# Mutating a nanobody against a DUF1876 domain-containing protein

Target, a DUF1876 domain-containing protein from Catellatospora: MANRTRWIIELDIEEDSEERSTYAVARLRRDGAVLEATGTAHRHPRDLDLARVGDDLAAARALVELASALQTDAGQVLEKFGANPPPQP

Starting nanobody, numbered sequentially along the chain: QVQLQESGGGLVQPGGSLRLSCAASGRIPSSSFMSWFRQAPGKEREFVATASVSRNIKFYADSVQGRFTVSRDNAKNTVYLQMNSLKPEDTAVYYCAITRGLGGDDTVDYWGQGTQVTVSS

A model of the two together, with the target as the first chain:
């Protein structure tokens, strides 16, 4: 039977129409801790006023930051094991 | 070389709040994290929270998520830990650290001296 791990990423999106800004927080609960990354989208006054565009951009930016954090963590673990393992006979 | 100076510890009642500060002197690599650890008497030091120096990334232990907030002031090279809804089990010496990753003692490049937080009636 294959070994499986399931992660759930929660996105919380908040729109501030007065500041023309959308904020997204991505949260990943892993190993007794919570990894949190944020992204923002700022609408220029001349831009389309569609909530979905701000939501998509803010969420995407939060997810990019979360991916970066996972890459950083993976790189740090690999650095701990910097010596190559011996070849198998 | 980096030196870290914590402040803001003290005695507070359960349900109260404190804000810890940690100012770093010296140059911190942009790939680093400014982190908080704590150690209660008779226990091992444990991770609390961290913030990336350069990116919008934070990491919280489950025991403090929702109650504690880590933040940074880039102009002052300072990390803060806002501690709300404090409980007696939050009593510990809190240490600031410069770390290479998202937690764990083995990622620490520099430790601060620690500041005491006591939550008691």

All structures and binding effects described here were computed; none was measured.

## Step 1: N56D and K58Y

Together, N56D and K58Y were a predicted loss for binding against the starting nanobody, which served as the template, the best design so far. Both positions lay in the binder's CDR2, alongside a strand of the target. Asn56 had made a backbone-to-backbone hydrogen bond with target Thr38 and packed against it, while Lys58 had paired its backbone with target Glu36.

The variant could not be placed reliably on the target. Adding a negative charge and removing a positive one near the target's Glu36 and Glu65 may have been unfavorable, but this step could not separate the mutations. Neither was kept.

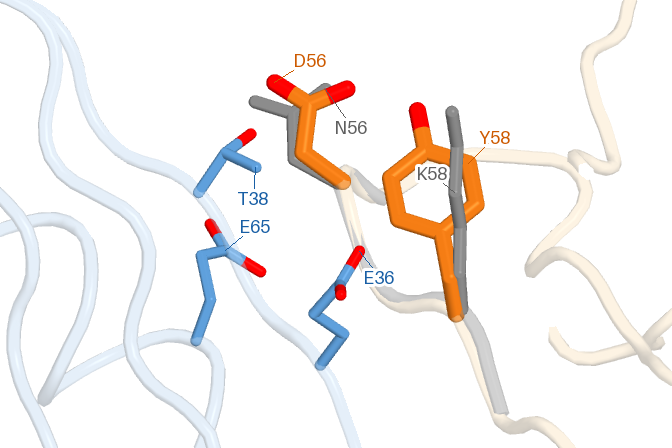
N56D and K58Y near target Glu36, Thr38 and Glu65, with old side chains in gray, new ones in orange and target residues in blue. Each close-up shows one of several predicted models, with close polar atoms joined by dashes; the description keeps to bonds found in a majority of the models.

## Step 2: K58T

With K58T alone, predicted binding dropped. The template's Lys58 held target Glu36 through its backbone, a bond that threonine could in principle also make, yet the variant had no dependable binding pose. The known contact therefore did not explain the loss, although a short, branched side chain may have suited this spot less than a long one. Lys58 stayed.

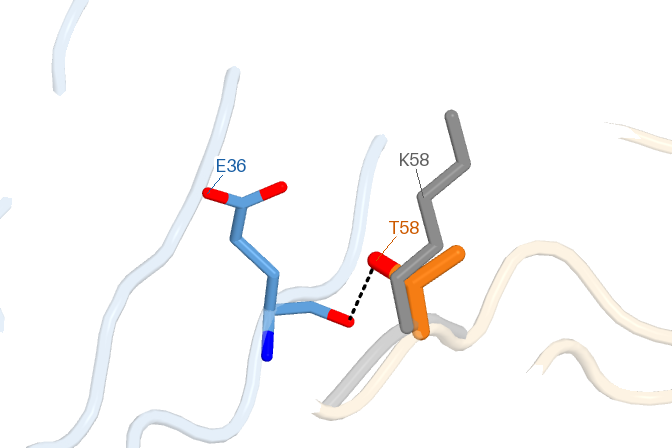
K58T beside target Glu36.

## Step 3: T107H

Compared with the template, the computed outcome for T107H was a wash. Thr107, in the binder's CDR3, had no persistent contact with the target, whereas the larger histidine reached Lys80 on the target's helix and packed against it. A lysine at the edge of an interface is usually flexible and exposed to water, which may be why touching it earned so little. The mutation was not kept.

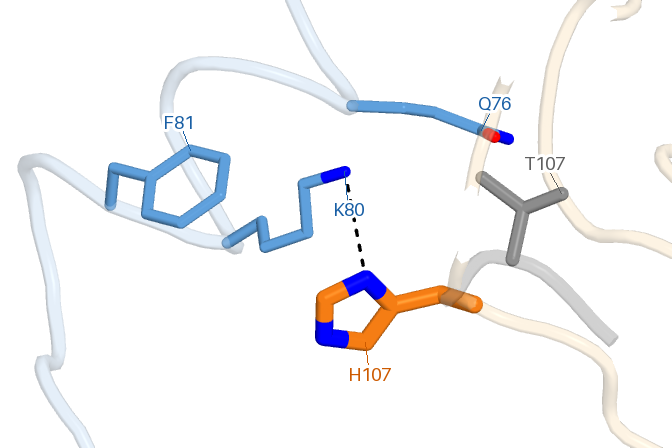
T107H with target Gln76, Lys80 and Phe81.

## Step 4: N56D and F59D

The variant carrying N56D and F59D was predicted to bind far less strongly than the template. Besides the contacts of Asn56 with target Thr38, the template had Phe59 lying across Ala33, Val34 and Leu35 of the target's strand. With both aspartates present, the modelled position of the binder became uncertain.

A carboxylate is costly to strip of water, and those nonpolar residues offered it no compensating partner. That was a plausible reason for the large loss, although N56D could also have contributed. Both mutations were discarded.

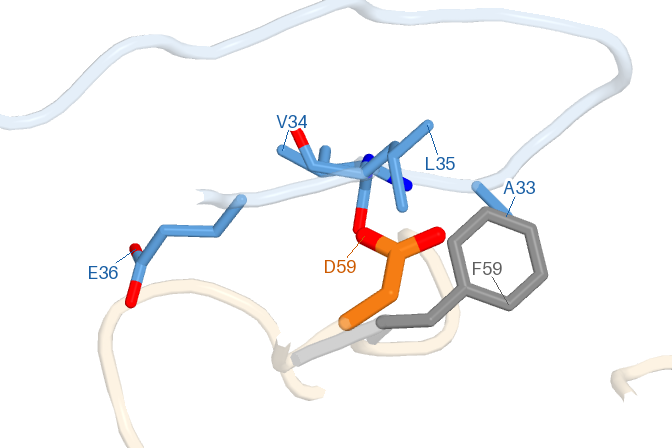
F59D near target Ala33, Val34, Leu35 and Glu36, with the variant laid onto the earlier design's pose.

## Step 5: D109S

Following D109S, modelled binding was essentially unaltered. Neither the original aspartate nor the serine at this CDR3 position made a lasting contact with the target. Removing a negative charge away from the contact surface apparently mattered little, and the template was retained.

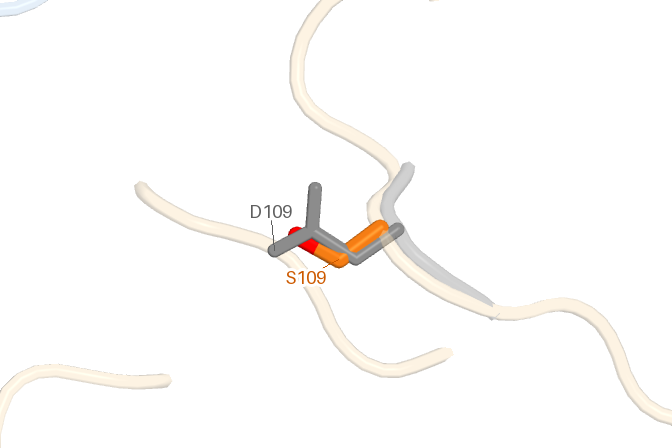
D109S, with no target residue close enough to be drawn.

## Step 6: I57M

Once I57M was in the sequence, predicted affinity was lower. Ile57, in CDR2, had packed against Glu65 and Ala69 on the target's helix. The methionine variant gave no trustworthy pose, so its contacts could not be read.

Both side chains are hydrophobic, but methionine is more flexible and gives up more freedom when held in place. One possible inference was that this site preferred a firmer shape. Ile57 remained in the template.

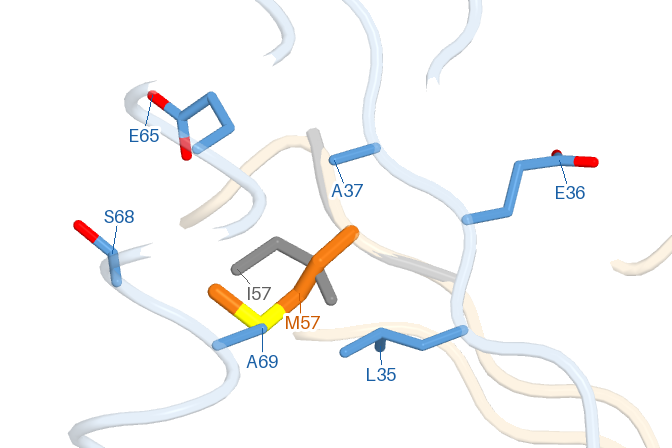
I57M among target Leu35, Glu36, Ala37, Glu65, Ser68 and Ala69.

## Step 7: N56T and T107G

The combination of N56T and T107G was binding-neutral in the prediction. Like asparagine, Thr56 packed against target Thr38 and hydrogen-bonded to its backbone. It also formed hydrogen bonds to target Glu65, through both backbone and side chain. In CDR3, where Thr107 had made no regular contact, Gly107 only grazed target Gln76.

New hydrogen bonds often just replace bonds to water, which could explain the level result. The two mutations might also have offset each other. Neither was carried forward.

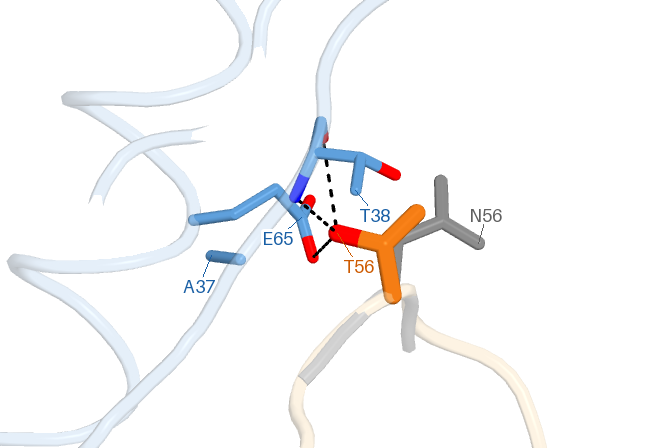
N56T with target Ala37, Thr38 and Glu65.

## Step 8: S32R and K58T

Given S32R and K58T together, the binder's computed binding to the target fell. Ser32, in CDR1, had not engaged the target steadily, and Lys58 had supplied the backbone bond to target Glu36. No convincing pose emerged for the variant.

K58T had already been a predicted loss by itself in step 2, so it could account for this result. The arginine did not rescue it, but its own effect remained unknown. The template did not change.

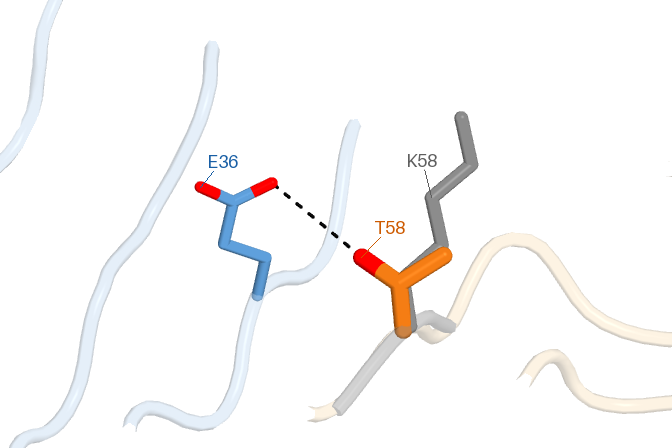
K58T next to target Glu36.

## Step 9: K58Y

For K58Y on its own, the predicted outcome against the template was a draw. Tyr58 preserved the backbone pairing with target Glu36 and added packing against that residue. A positive charge was evidently not required here, since a long aromatic side chain served about as well as lysine.

This also suggested that the loss in step 1 came from N56D, either alone or in combination with the tyrosine. With no advantage to K58Y, Lys58 was retained.

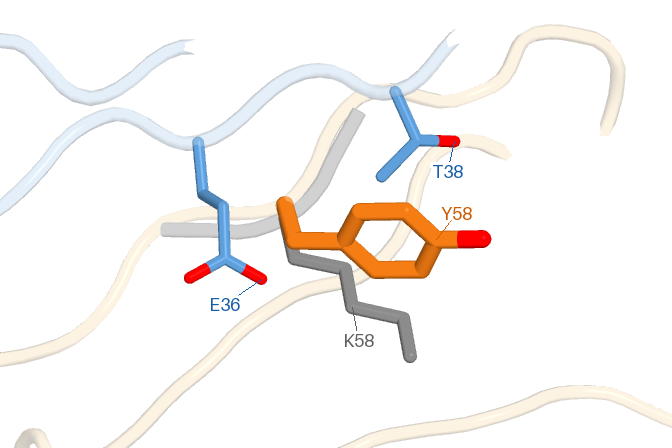
K58Y with target Glu36 and Thr38.

## Step 10: R55Y

The R55Y variant was expected to bind much more weakly than the template. Arg55, in CDR2, had packed against target Glu65, formed a salt bridge with it and hydrogen-bonded to target Ser68. With tyrosine in its place, the binder's orientation on the target was no longer well defined.

Arginine's charged tip can donate hydrogen bonds in several directions, which suited an acid and a hydroxyl on neighboring helical turns. Tyrosine could not reproduce that arrangement, a likely cause of the large loss. Arg55 stayed.

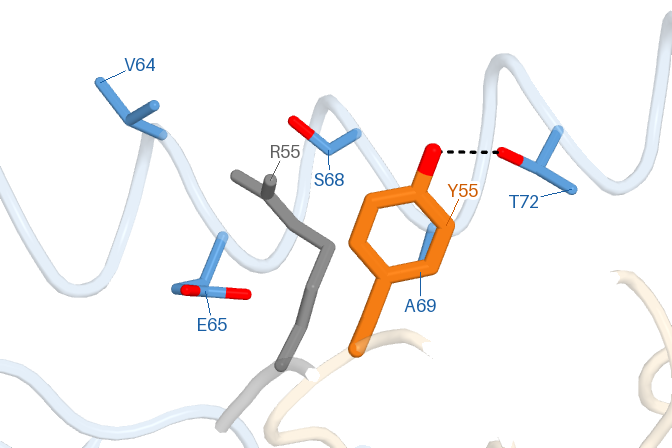
R55Y facing target Val64, Glu65, Ser68, Ala69 and Thr72.

## Step 11: N56H and T99S

Following N56H and T99S, predicted binding was enhanced. His56 kept the backbone pairing with target Thr38, but its packing shifted from that residue to target Glu65, to which its backbone also hydrogen-bonded. Position 99, in CDR3, had no stable target contact as either threonine or serine. Elsewhere, the binder's Leu102 stopped packing against target Asp73.

The histidine ring may have fitted well against the glutamate without bringing the repulsion expected of an aspartate. However, neither mutation was tested alone, and Ser99 could have acted by reshaping CDR3. Both entered the new template.

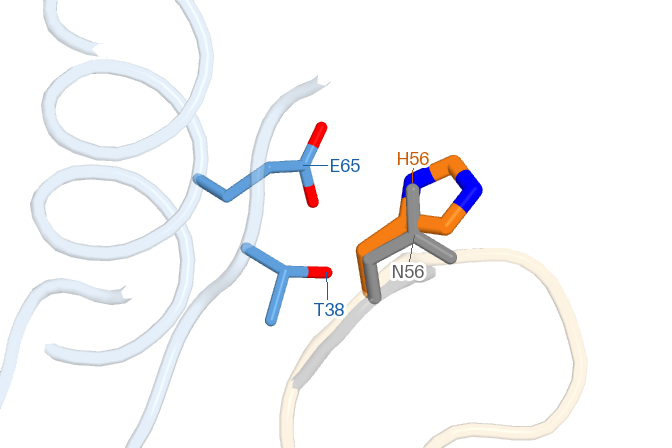
N56H with target Thr38 and Glu65.

## Step 12: F59A

Once F59A was added to that template, computed affinity was higher. Phe59 had packed against target Ala33, Val34 and Leu35, whereas Ala59 touched only Leu35.

The reduced contact did not itself explain the gain. Perhaps the bulky ring had crowded the target's strand, and a methyl group let the backbones settle together while keeping the site nonpolar. That reading was compatible with step 4, where the smaller replacement had been charged. F59A joined the template.

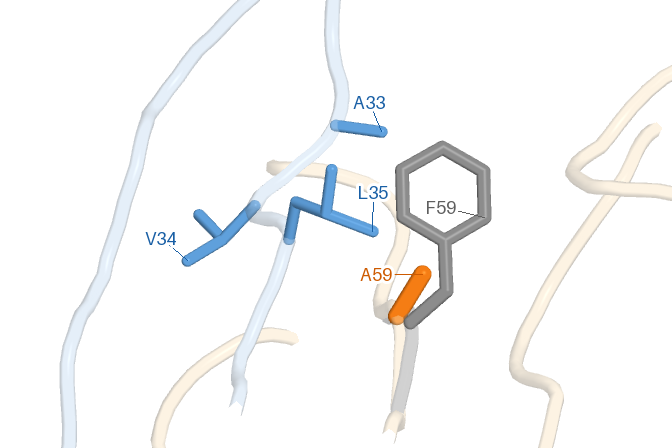
F59A beside target Ala33, Val34 and Leu35.

## Step 13: D105E

D105E was neutral for predicted binding. The mutation lengthened an acidic CDR3 side chain without altering its charge, and neither version held a contact with the target. The packing of binder Phe33 against target Thr72 disappeared, apparently at little cost. The template kept Asp105.

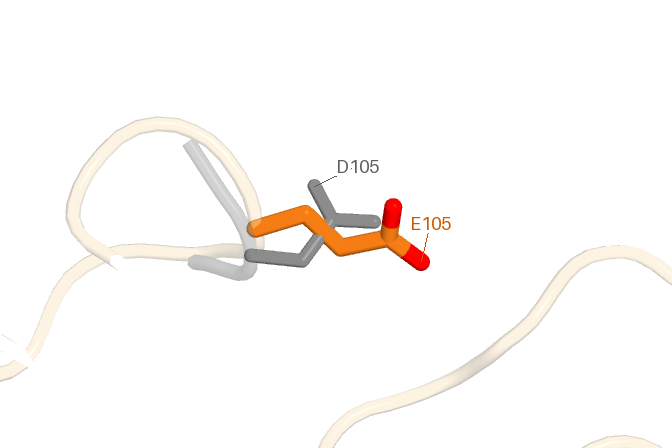
D105E, with no target residue near enough to appear.

## Step 14: G101D

With G101D, modelled binding dropped sharply. Gly101, in CDR3, had only brushed Thr72 and Gln76 on the target's helix. Asp101 packed against Gln76 but brought its negative charge close to target Asp73.

Other contacts shifted too. Binder Ile57 gained packing on target Ala37, while Phe33 lost target Thr72, Leu102 lost target Ala69, and His56 lost its backbone bond to target Glu65. Charge repulsion probably played a part, but such widespread changes also suggested that there was little room for a side chain. Gly101 was retained.

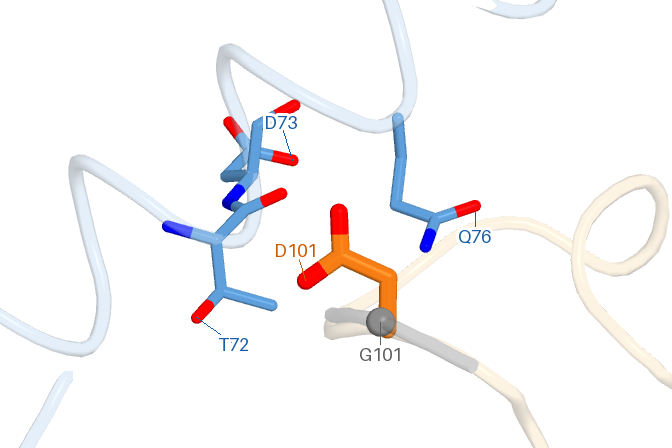
G101D near target Thr72, Asp73 and Gln76.

## Step 15: I57F

Relative to the template, the predicted outcome for I57F was a gain. In this template, Ile57 packed only against target Ala69. Phe57 kept that contact and reached Leu35 on the target's strand and Leu66 on its helix. A large, rigid ring seemed to fill the hydrophobic groove between them in a way that the flexible methionine of step 6 may not have managed.

CDR3 also adjusted. Binder Leu102 left target Ala69, packed against target Asp73 again and formed a backbone hydrogen bond to it. Binder Arg100 exchanged its hydrogen bond to target Gln76 for packing. I57F was adopted into the template.

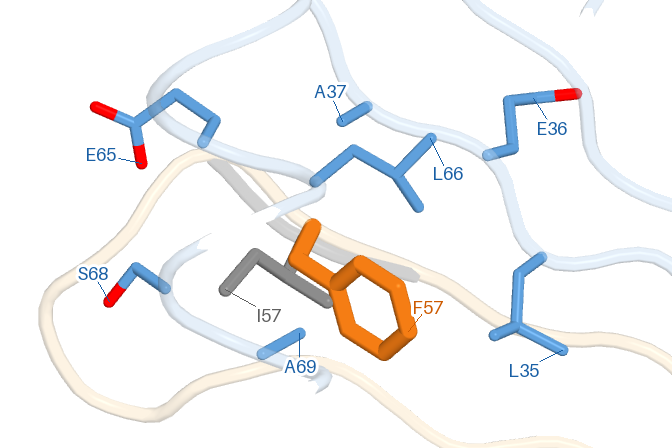
I57F among target Leu35, Glu36, Ala37, Glu65, Leu66, Ser68 and Ala69.

## Step 16: G101T

The G101T variant was predicted to bind far less strongly than the template. Gly101 had made only glancing contact with target Asp73 and Gln76, while Thr101 packed against Gln76 and Val77. Binder Ser31 gained a hydrogen bond to target Gln76, and Phe33 lost its packing on target Thr72.

Because threonine is uncharged, repulsion could not explain both losses at position 101. More likely, glycine allowed a close approach or a backbone shape that neither replacement could match. The mutation was not kept.

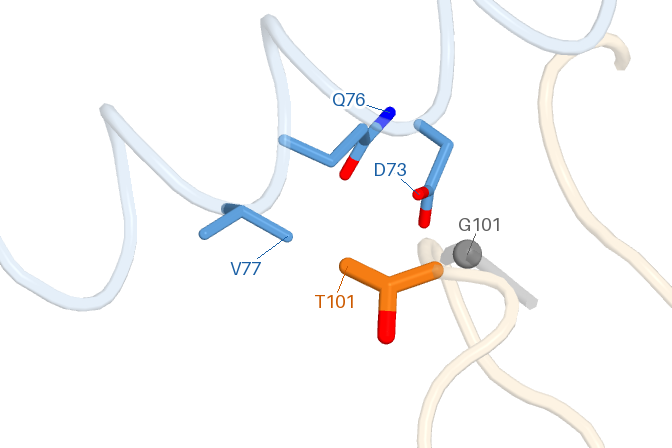
G101T near target Asp73, Gln76 and Val77.

## The best design

The template from step 15 was the best overall, carrying N56H, I57F, F59A and T99S. It was predicted to bind far better than the starting nanobody, and its interface was modelled with confidence.

Its sequence: QVQLQESGGGLVQPGGSLRLSCAASGRIPSSSFMSWFRQAPGKEREFVATASVSRHFKAYADSVQGRFTVSRDNAKNTVYLQMNSLKPEDTAVYYCAISRGLGGDDTVDYWGQGTQVTVSS

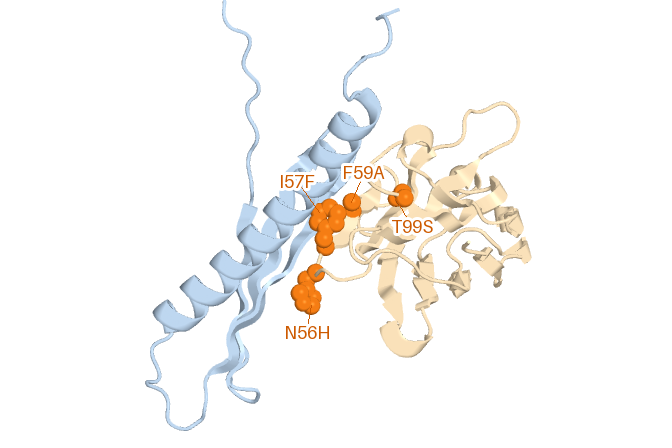
The whole final complex, with the target in pale blue, the binder in pale orange and side chains that differ from the start as orange spheres.

## What this target wants from a binder

The predictions favored a binder whose CDR2 and adjoining framework ran along the target's strand. Binder positions 56, 58, 60 and 62 paired their backbones with target Thr38, Glu36, Val34 and Gly32, respectively, and binder Asp62 added a salt bridge to target Arg29.

The preferred side chains were arginine at 55 for target Glu65 and Ser68, phenylalanine at 57 for the groove formed by target Leu35, Leu66 and Ala69, and a small nonpolar alanine at 59. Histidine at 56 was favored in company with Ser99, and position 58 accepted lysine or tyrosine. In CDR3, the predictions favored glycine at 101, with Arg100, Leu102 and Asp106 meeting target Gln76, Asp73 and Lys80. The mutations tried at 105, 107 and 109 made little difference.

The predictions argued against tyrosine at 55, methionine at 57, threonine at 58, and aspartate or threonine at 101. Aspartate at 56 or 59 also looked unfavorable, though each was tested only alongside another mutation. Throughout, the fit of a side chain seemed to matter more than how many target residues it touched.